# Shaping a nanobody against a RelE/ParE family toxin

The target, a type II toxin-antitoxin system RelE/ParE family toxin from Trichonephila: MNQERLFYRVTQEKSVVKSLKKVPKMYSPAIQELMCHLEVDPLNASQKSLSGVHNGYIKRIGDWRIIYIVDPKNRTVNLVKMEQRKNVYK

The starting binder, a 118-residue nanobody: QVQLVESGGGLVQAGGSLRLSCVVSGSIPSNYITGWYRQAPGKQRELVAAINSGGGTKYVDSVKGRFTISKDNAKKTVYLQMNSLKPEDTADYFCNLTGQGRTYRDVWGQGTQVTVSS

The site comprised a target helix bearing Q32, E33, C36, H37, E39 and V40, the loop after it around D41, and an N-terminal stretch including L6 and F7. Binder framework residues E46, L47, V60 and D61 lay along the helix, while I33 in CDR1 and A50, N52 and K58 in CDR2 covered a hydrophobic patch at target F7 and V40.

Residues are numbered sequentially along each chain, not by an antibody scheme. All structures and binding effects here, however plausible, were computed rather than measured. Each variant was made from the baseline, meaning the best design up to that point.

## 1. N31R and G54Q

With N31R and G54Q, the nanobody was predicted to bind better than the starting design. Both longer side chains rested against target L6, which N31 had only grazed and G54 had not steadily reached. The pose also shifted, bringing binder L47 against target H37. Both mutations were kept, their separate contributions unknown.

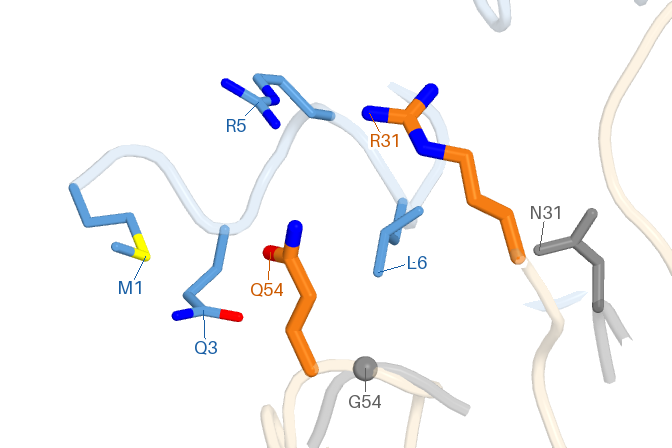
N31R and G54Q near target Q3, R5 and L6, with old side chains gray, new ones orange and target residues blue. The close-ups each come from a single predicted structure, whose polar contacts are dashed; a bond that most other predictions lack is treated as absent in the text.

## 2. K58R

The mutation modeled next was K58R, and it appeared to enhance binding. Like lysine, arginine lay against target F7, E39 and V40 and formed a salt bridge with E39. Its broad, flat charged group may have better suited a place where a hydrophobic patch meets an acid. R58 joined the baseline.

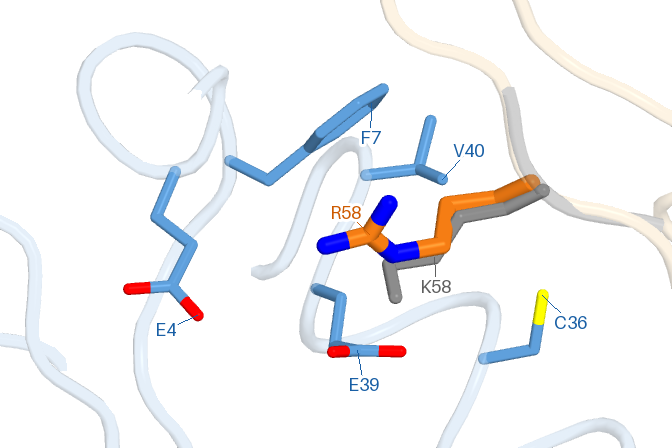
K58R among target E4, F7, E39 and V40.

## 3. T98S

There was reason to expect that T98S, in CDR3, made binding weaker. Removing the methyl group ended a faint contact with target D41. Binder Y37 switched its hydrogen bond from target H37 to D41, and the backbone of binder L47 lost its bond to target E33, which now faced the like charge of binder E46. The framework seemed to sit less well on the helix, and the baseline stood.

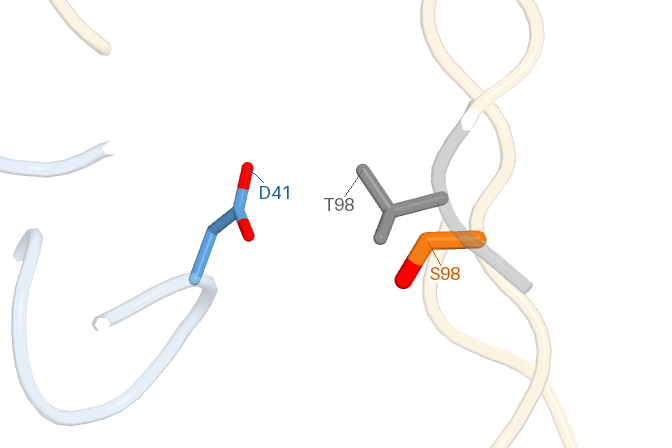
T98S beside target D41.

## 4. Y32G and A50S

The binder carrying Y32G and A50S fell far short of the baseline in predicted binding and could not be placed reliably on the target. A50 had rested on target V40, while Y32 had only brushed target L6. A hydroxyl against a hydrophobic surface could have been costly, as could a glycine loosening CDR1. Neither was kept.

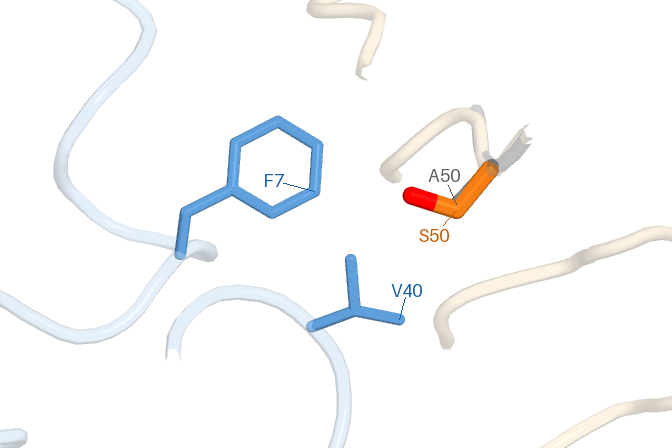
A50S laid onto the earlier pose, near target F7 and V40.

## 5. R31H and R58Y

As a variant of the baseline, R31H with R58Y was a weaker predicted binder and was set aside. H31 lost the contact with target L6. Y58, lacking the charge for a salt bridge, left target F7, E39 and V40. In a different pose, it lay against target C36 and H37 and hydrogen-bonded to the latter.

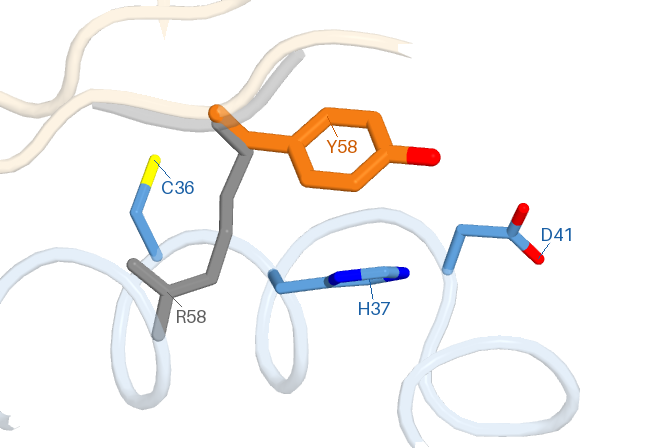
R58Y near target C36, H37 and D41, with the old binder laid onto the new pose.

## 6. R58Y and Y59F

R58Y and Y59F together gave a poorer predicted binder than the baseline. The pose again changed, leaving Y58 on target H37 and V40, while F59 lost the tyrosine's light touch on target Q32 and C36. The missing salt bridge, shared with the previous variant, was a plausible cause, although R58Y was not tested alone. The baseline was unchanged.

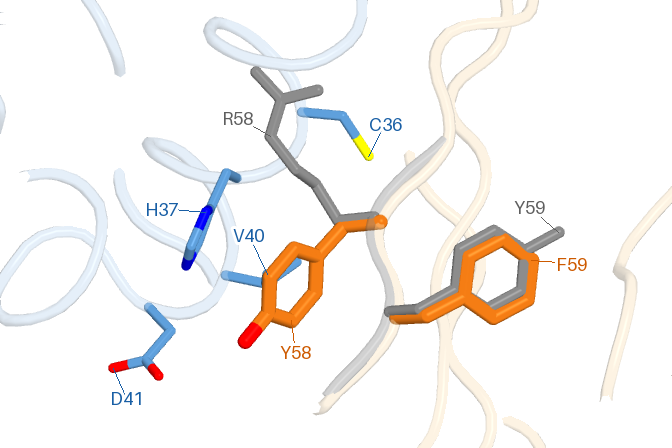
R58Y and Y59F near target C36, H37 and V40, with the old binder laid onto the new pose.

## 7. N52L and T57V

When N52L and T57V were modeled, they appeared to impair binding severely, and no dependable pose emerged. N52 had fitted against target L6 and F7, with T57 at the edge of F7. Hydrophobic replacements might seem natural there, but shape or polarity may have mattered more to this part of CDR2. Both were dropped.

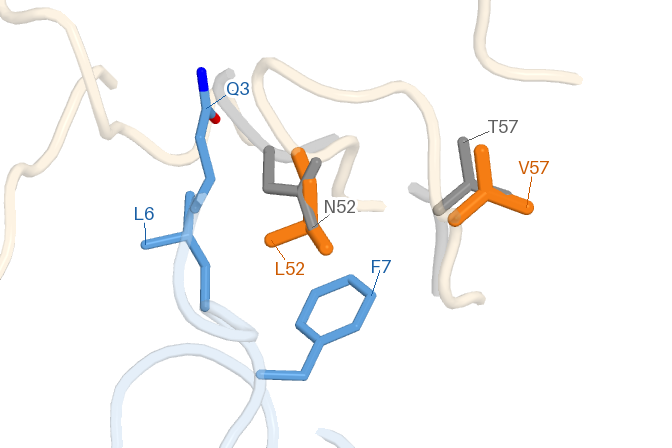
N52L and T57V near target Q3, L6 and F7.

## 8. I33V

I33V was expected to make binding stronger. Valine, one carbon smaller, kept the contact with target F7 and gave up the one with V40. The contacts alone did not explain the gain, though a smaller side chain may have eased crowding. V33 was carried forward.

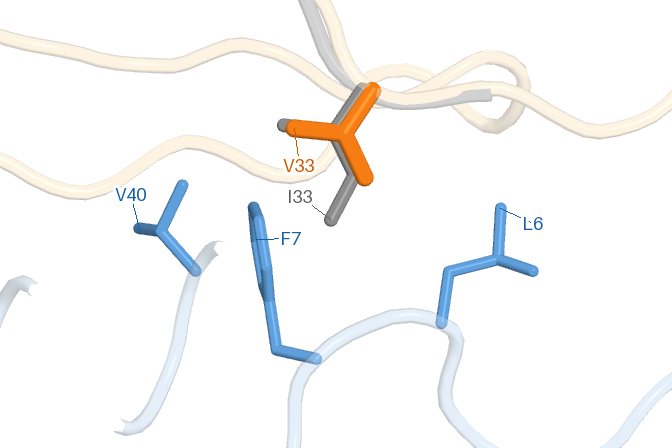
I33V near target L6, F7 and V40.

## 9. G56L

Carrying G56L, the binder greatly underperformed the baseline in the prediction, and its position on the target became uncertain. G56 had only skimmed target F7. There may have been no room for leucine, or the CDR2 turn may have needed backbone angles that glycine adopts most easily. Glycine stayed.

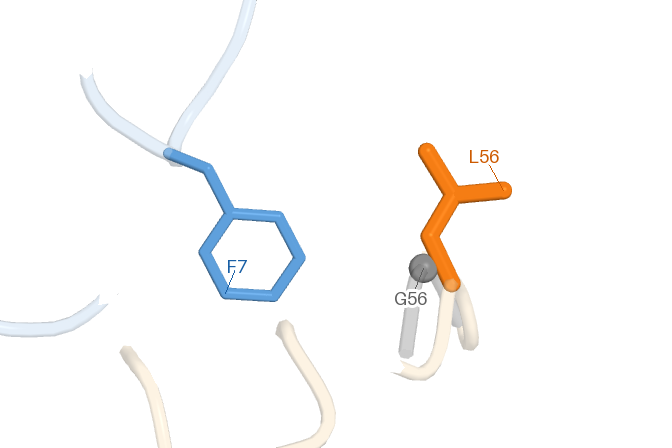
G56L laid onto the earlier pose, beside target F7.

## 10. R58G and D106S

The variant with R58G and D106S was computed to be a far weaker binder, with no trustworthy pose, and was discarded. Glycine removed the side chain that had covered target F7 and V40 and paired with E39. Since D106 had merely brushed target N44, R58G was the likelier cause.

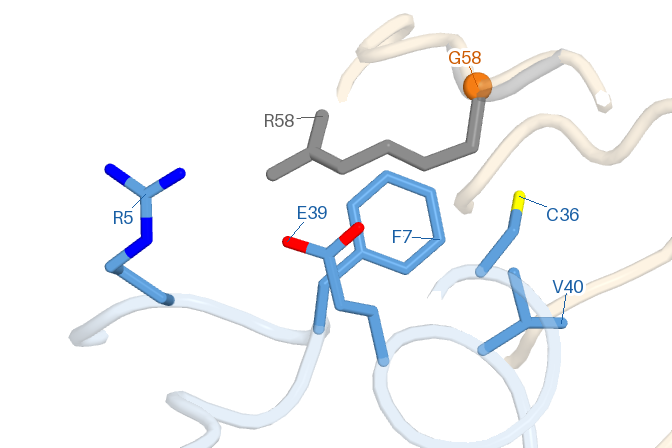
R58G laid onto the earlier pose, near target F7, E39 and V40.

## 11. A50V and R58N

With A50V and R58N, predicted binding was much poorer than the baseline's, and no convincing complex formed. Both original residues had touched target V40. Valine may have crowded that spot, while the short, neutral asparagine could not replace the salt bridge to target E39. Neither was retained.

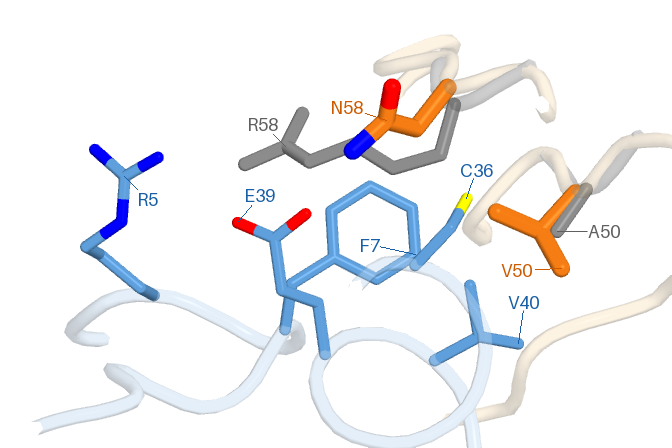
A50V and R58N laid onto the earlier pose, near target F7, E39 and V40.

## 12. S53L and D106E

Modeled together, S53L and D106E appeared to impair binding greatly. L53 settled on target L6, and E106 hydrogen-bonded to target N44 but brought its negative charge close to target D41. Despite some added packing elsewhere, hydrogen bonds from binder L47 to target E33 and binder Q100 to target R75 disappeared. Repulsion and lost bonds may have outweighed the new contacts, and the baseline stood.

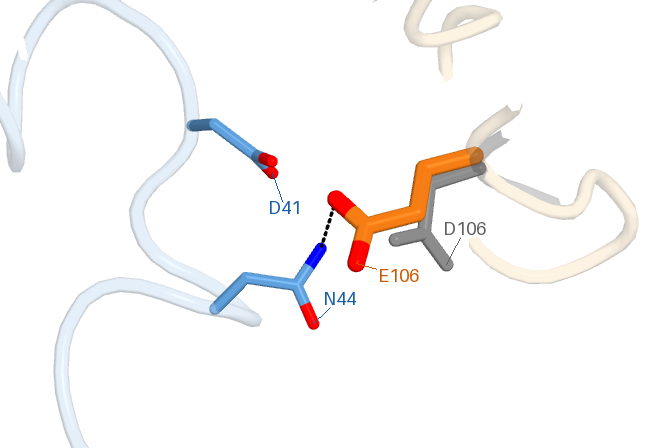
D106E near target D41 and N44.

## 13. R105F and D106S

There was reason to expect that R105F with D106S strengthened binding. Position 105 made no lasting target contact before or after, and S106, like the aspartate, only grazed target N44. Binder T98, however, now sat against target D41. Removing a negative charge may have helped CDR3 approach that acid. Both mutations entered the baseline.

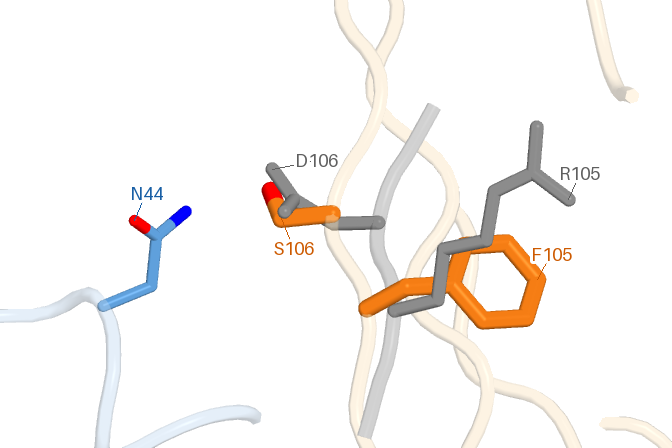
R105F and D106S with target N44.

## 14. T98S and R102A

The binder carrying T98S and R102A outperformed the baseline in predicted binding and replaced it. S98 hydrogen-bonded to target D41, where threonine had simply packed. Binder Q100 also gained a bond to D41, and binder V33 reached target V40. Neither residue at position 102 held a steady target contact.

T98S alone had been unfavorable in variant 3. The difference could have come from R102A or from the mutations accepted in between, a reminder that a result belongs to the sequence in which it was obtained.

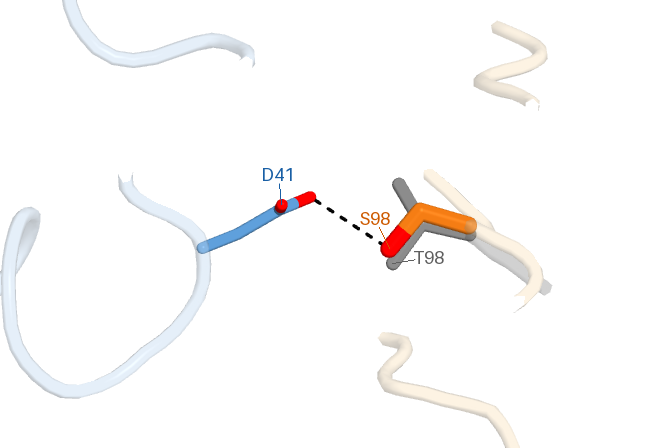
T98S beside target D41.

## 15. N52W and S53R

As a variant of the baseline, N52W with S53R was a much weaker predicted binder and was not kept. W52 extended to target V40 and hydrogen-bonded to the target backbone at L6 instead of Q3, while R53 lost serine's light touch on L6. Binder R31 gained a salt bridge to target E4, but binder V33 left target F7, and binder Q100 lost its bonds to target D41 and R75. The added bulk may have displaced these other contacts.

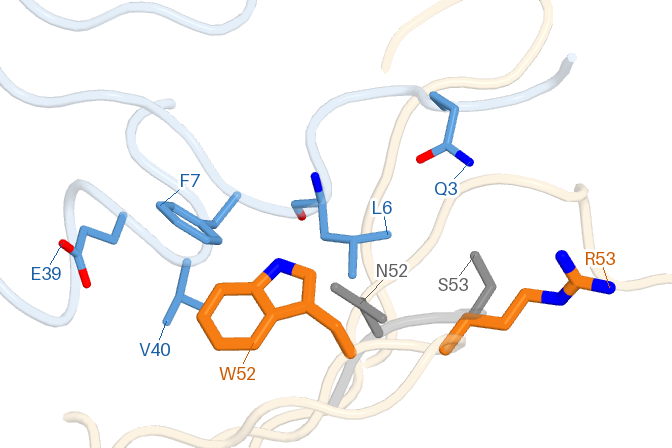
N52W and S53R near target Q3, L6, F7 and V40.

## 16. V33I and Q54G

V33I and Q54G, both returns to starting residues, gave a poorer predicted binder. I33 touched target F7 and V40 as valine had, while G54 traded packing on target L6 for a backbone hydrogen bond to target Q3. Binder D61 gained a bond to target Q32, but binder Q100 again lost those to target D41 and R75. The result agreed with variants 1 and 8, and V33 and Q54 stayed.

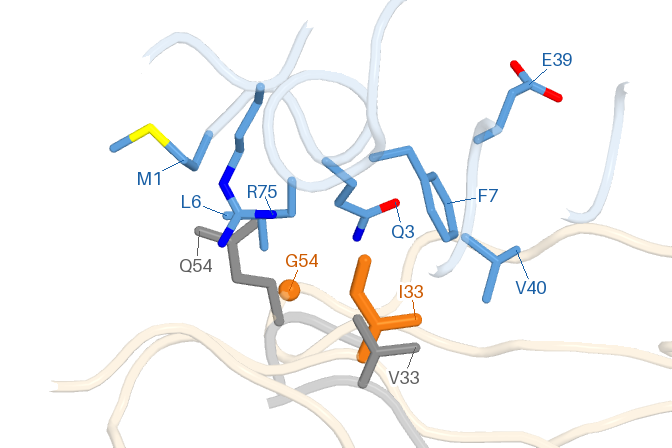
V33I and Q54G near target Q3, L6, F7 and V40.

## 17. V33I and R58N

The pair modeled here was V33I and R58N, and it appeared to weaken binding sharply. R58 had been forming salt bridges with target E4 and E39. In a different pose, N58 lay on target L6 and F7 with neither bridge, and I33 touched target F7 and E39. The lost charge probably mattered, though I33 may have contributed. Both mutations were rejected.

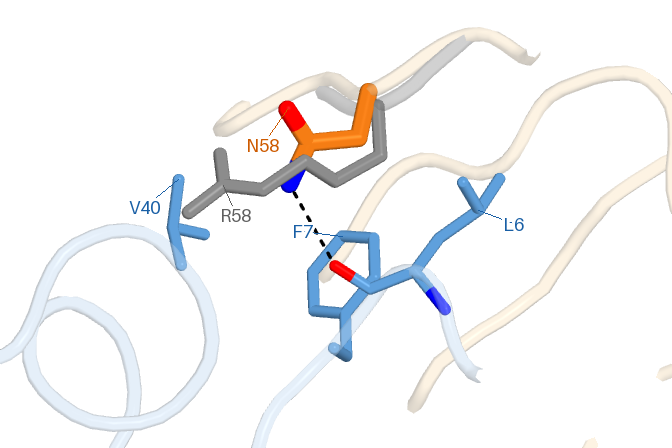
R58N near target L6, F7 and V40, with the old binder laid onto the new pose.

## 18. G56A and Y104F

G56A with Y104F was expected to make binding far weaker. F104 still touched target L43 but lost the tyrosine's hydrogen bond and packing with target D41. A56 only skimmed target F7. Elsewhere, binder V33 left target V40 and binder L47 lost its bond to target E33. Either the missing hydroxyl or the loss of glycine could have been responsible, and the baseline stood.

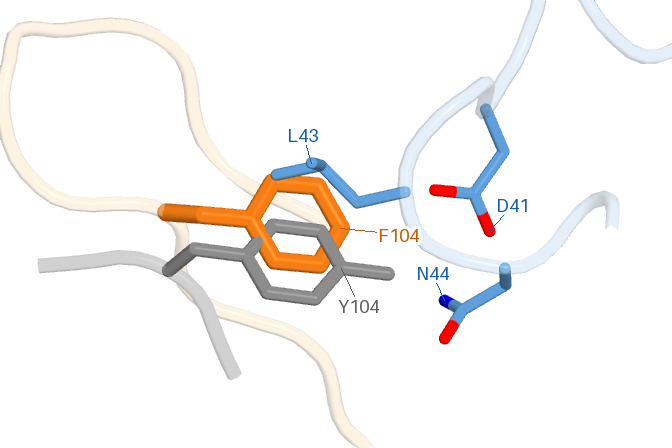
Y104F near target D41, L43 and N44.

## The final design and what the target wanted

The best design was variant 14, predicted to bind far better than the start: QVQLVESGGGLVQAGGSLRLSCVVSGSIPSRYVTGWYRQAPGKQRELVAAINSQGGTRYVDSVKGRFTISKDNAKKTVYLQMNSLKPEDTADYFCNLSGQGATYFSVWGQGTQVTVSS

It carried N31R, I33V, G54Q, K58R, T98S, R102A, R105F and D106S.

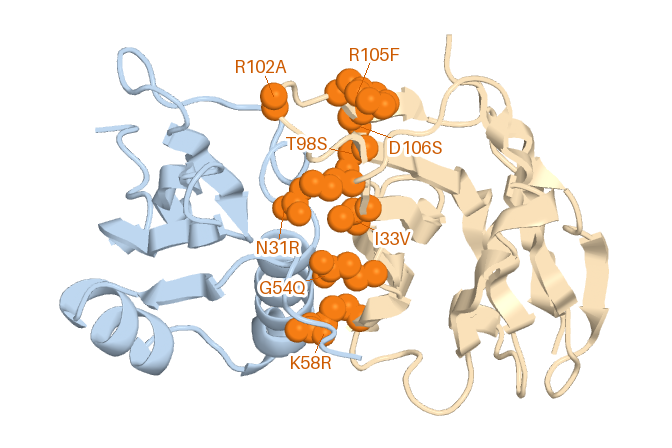
The final complex, with the target pale blue, the binder pale orange and side chains that differ from the start as orange spheres.

At the center of the site, the predictions favored arginine at binder position 58, lying across target F7 and V40 and pairing with E4 and E39. Around it they favored compact binder residues, namely hydrophobic V33 and A50, polar N52 and glycine at 56, with the longer R31 and Q54 reaching target L6.

At target D41 they favored neutral hydrogen-bond donors, supplied by binder Q100, Y104 and, in the final sequence context, S98. Binder framework residues Y37, E46, L47 and V60 supported the target helix.

The changes to avoid, on these predictions, were removing the positive charge at binder position 58, enlarging positions 52 or 56, and placing an acid near target D41, though most of that evidence came from paired mutations. Designs also fared worse whenever they lost the hydrogen bond from the binder L47 backbone to target E33, or from binder Q100 to target R75, even when new contacts appeared elsewhere.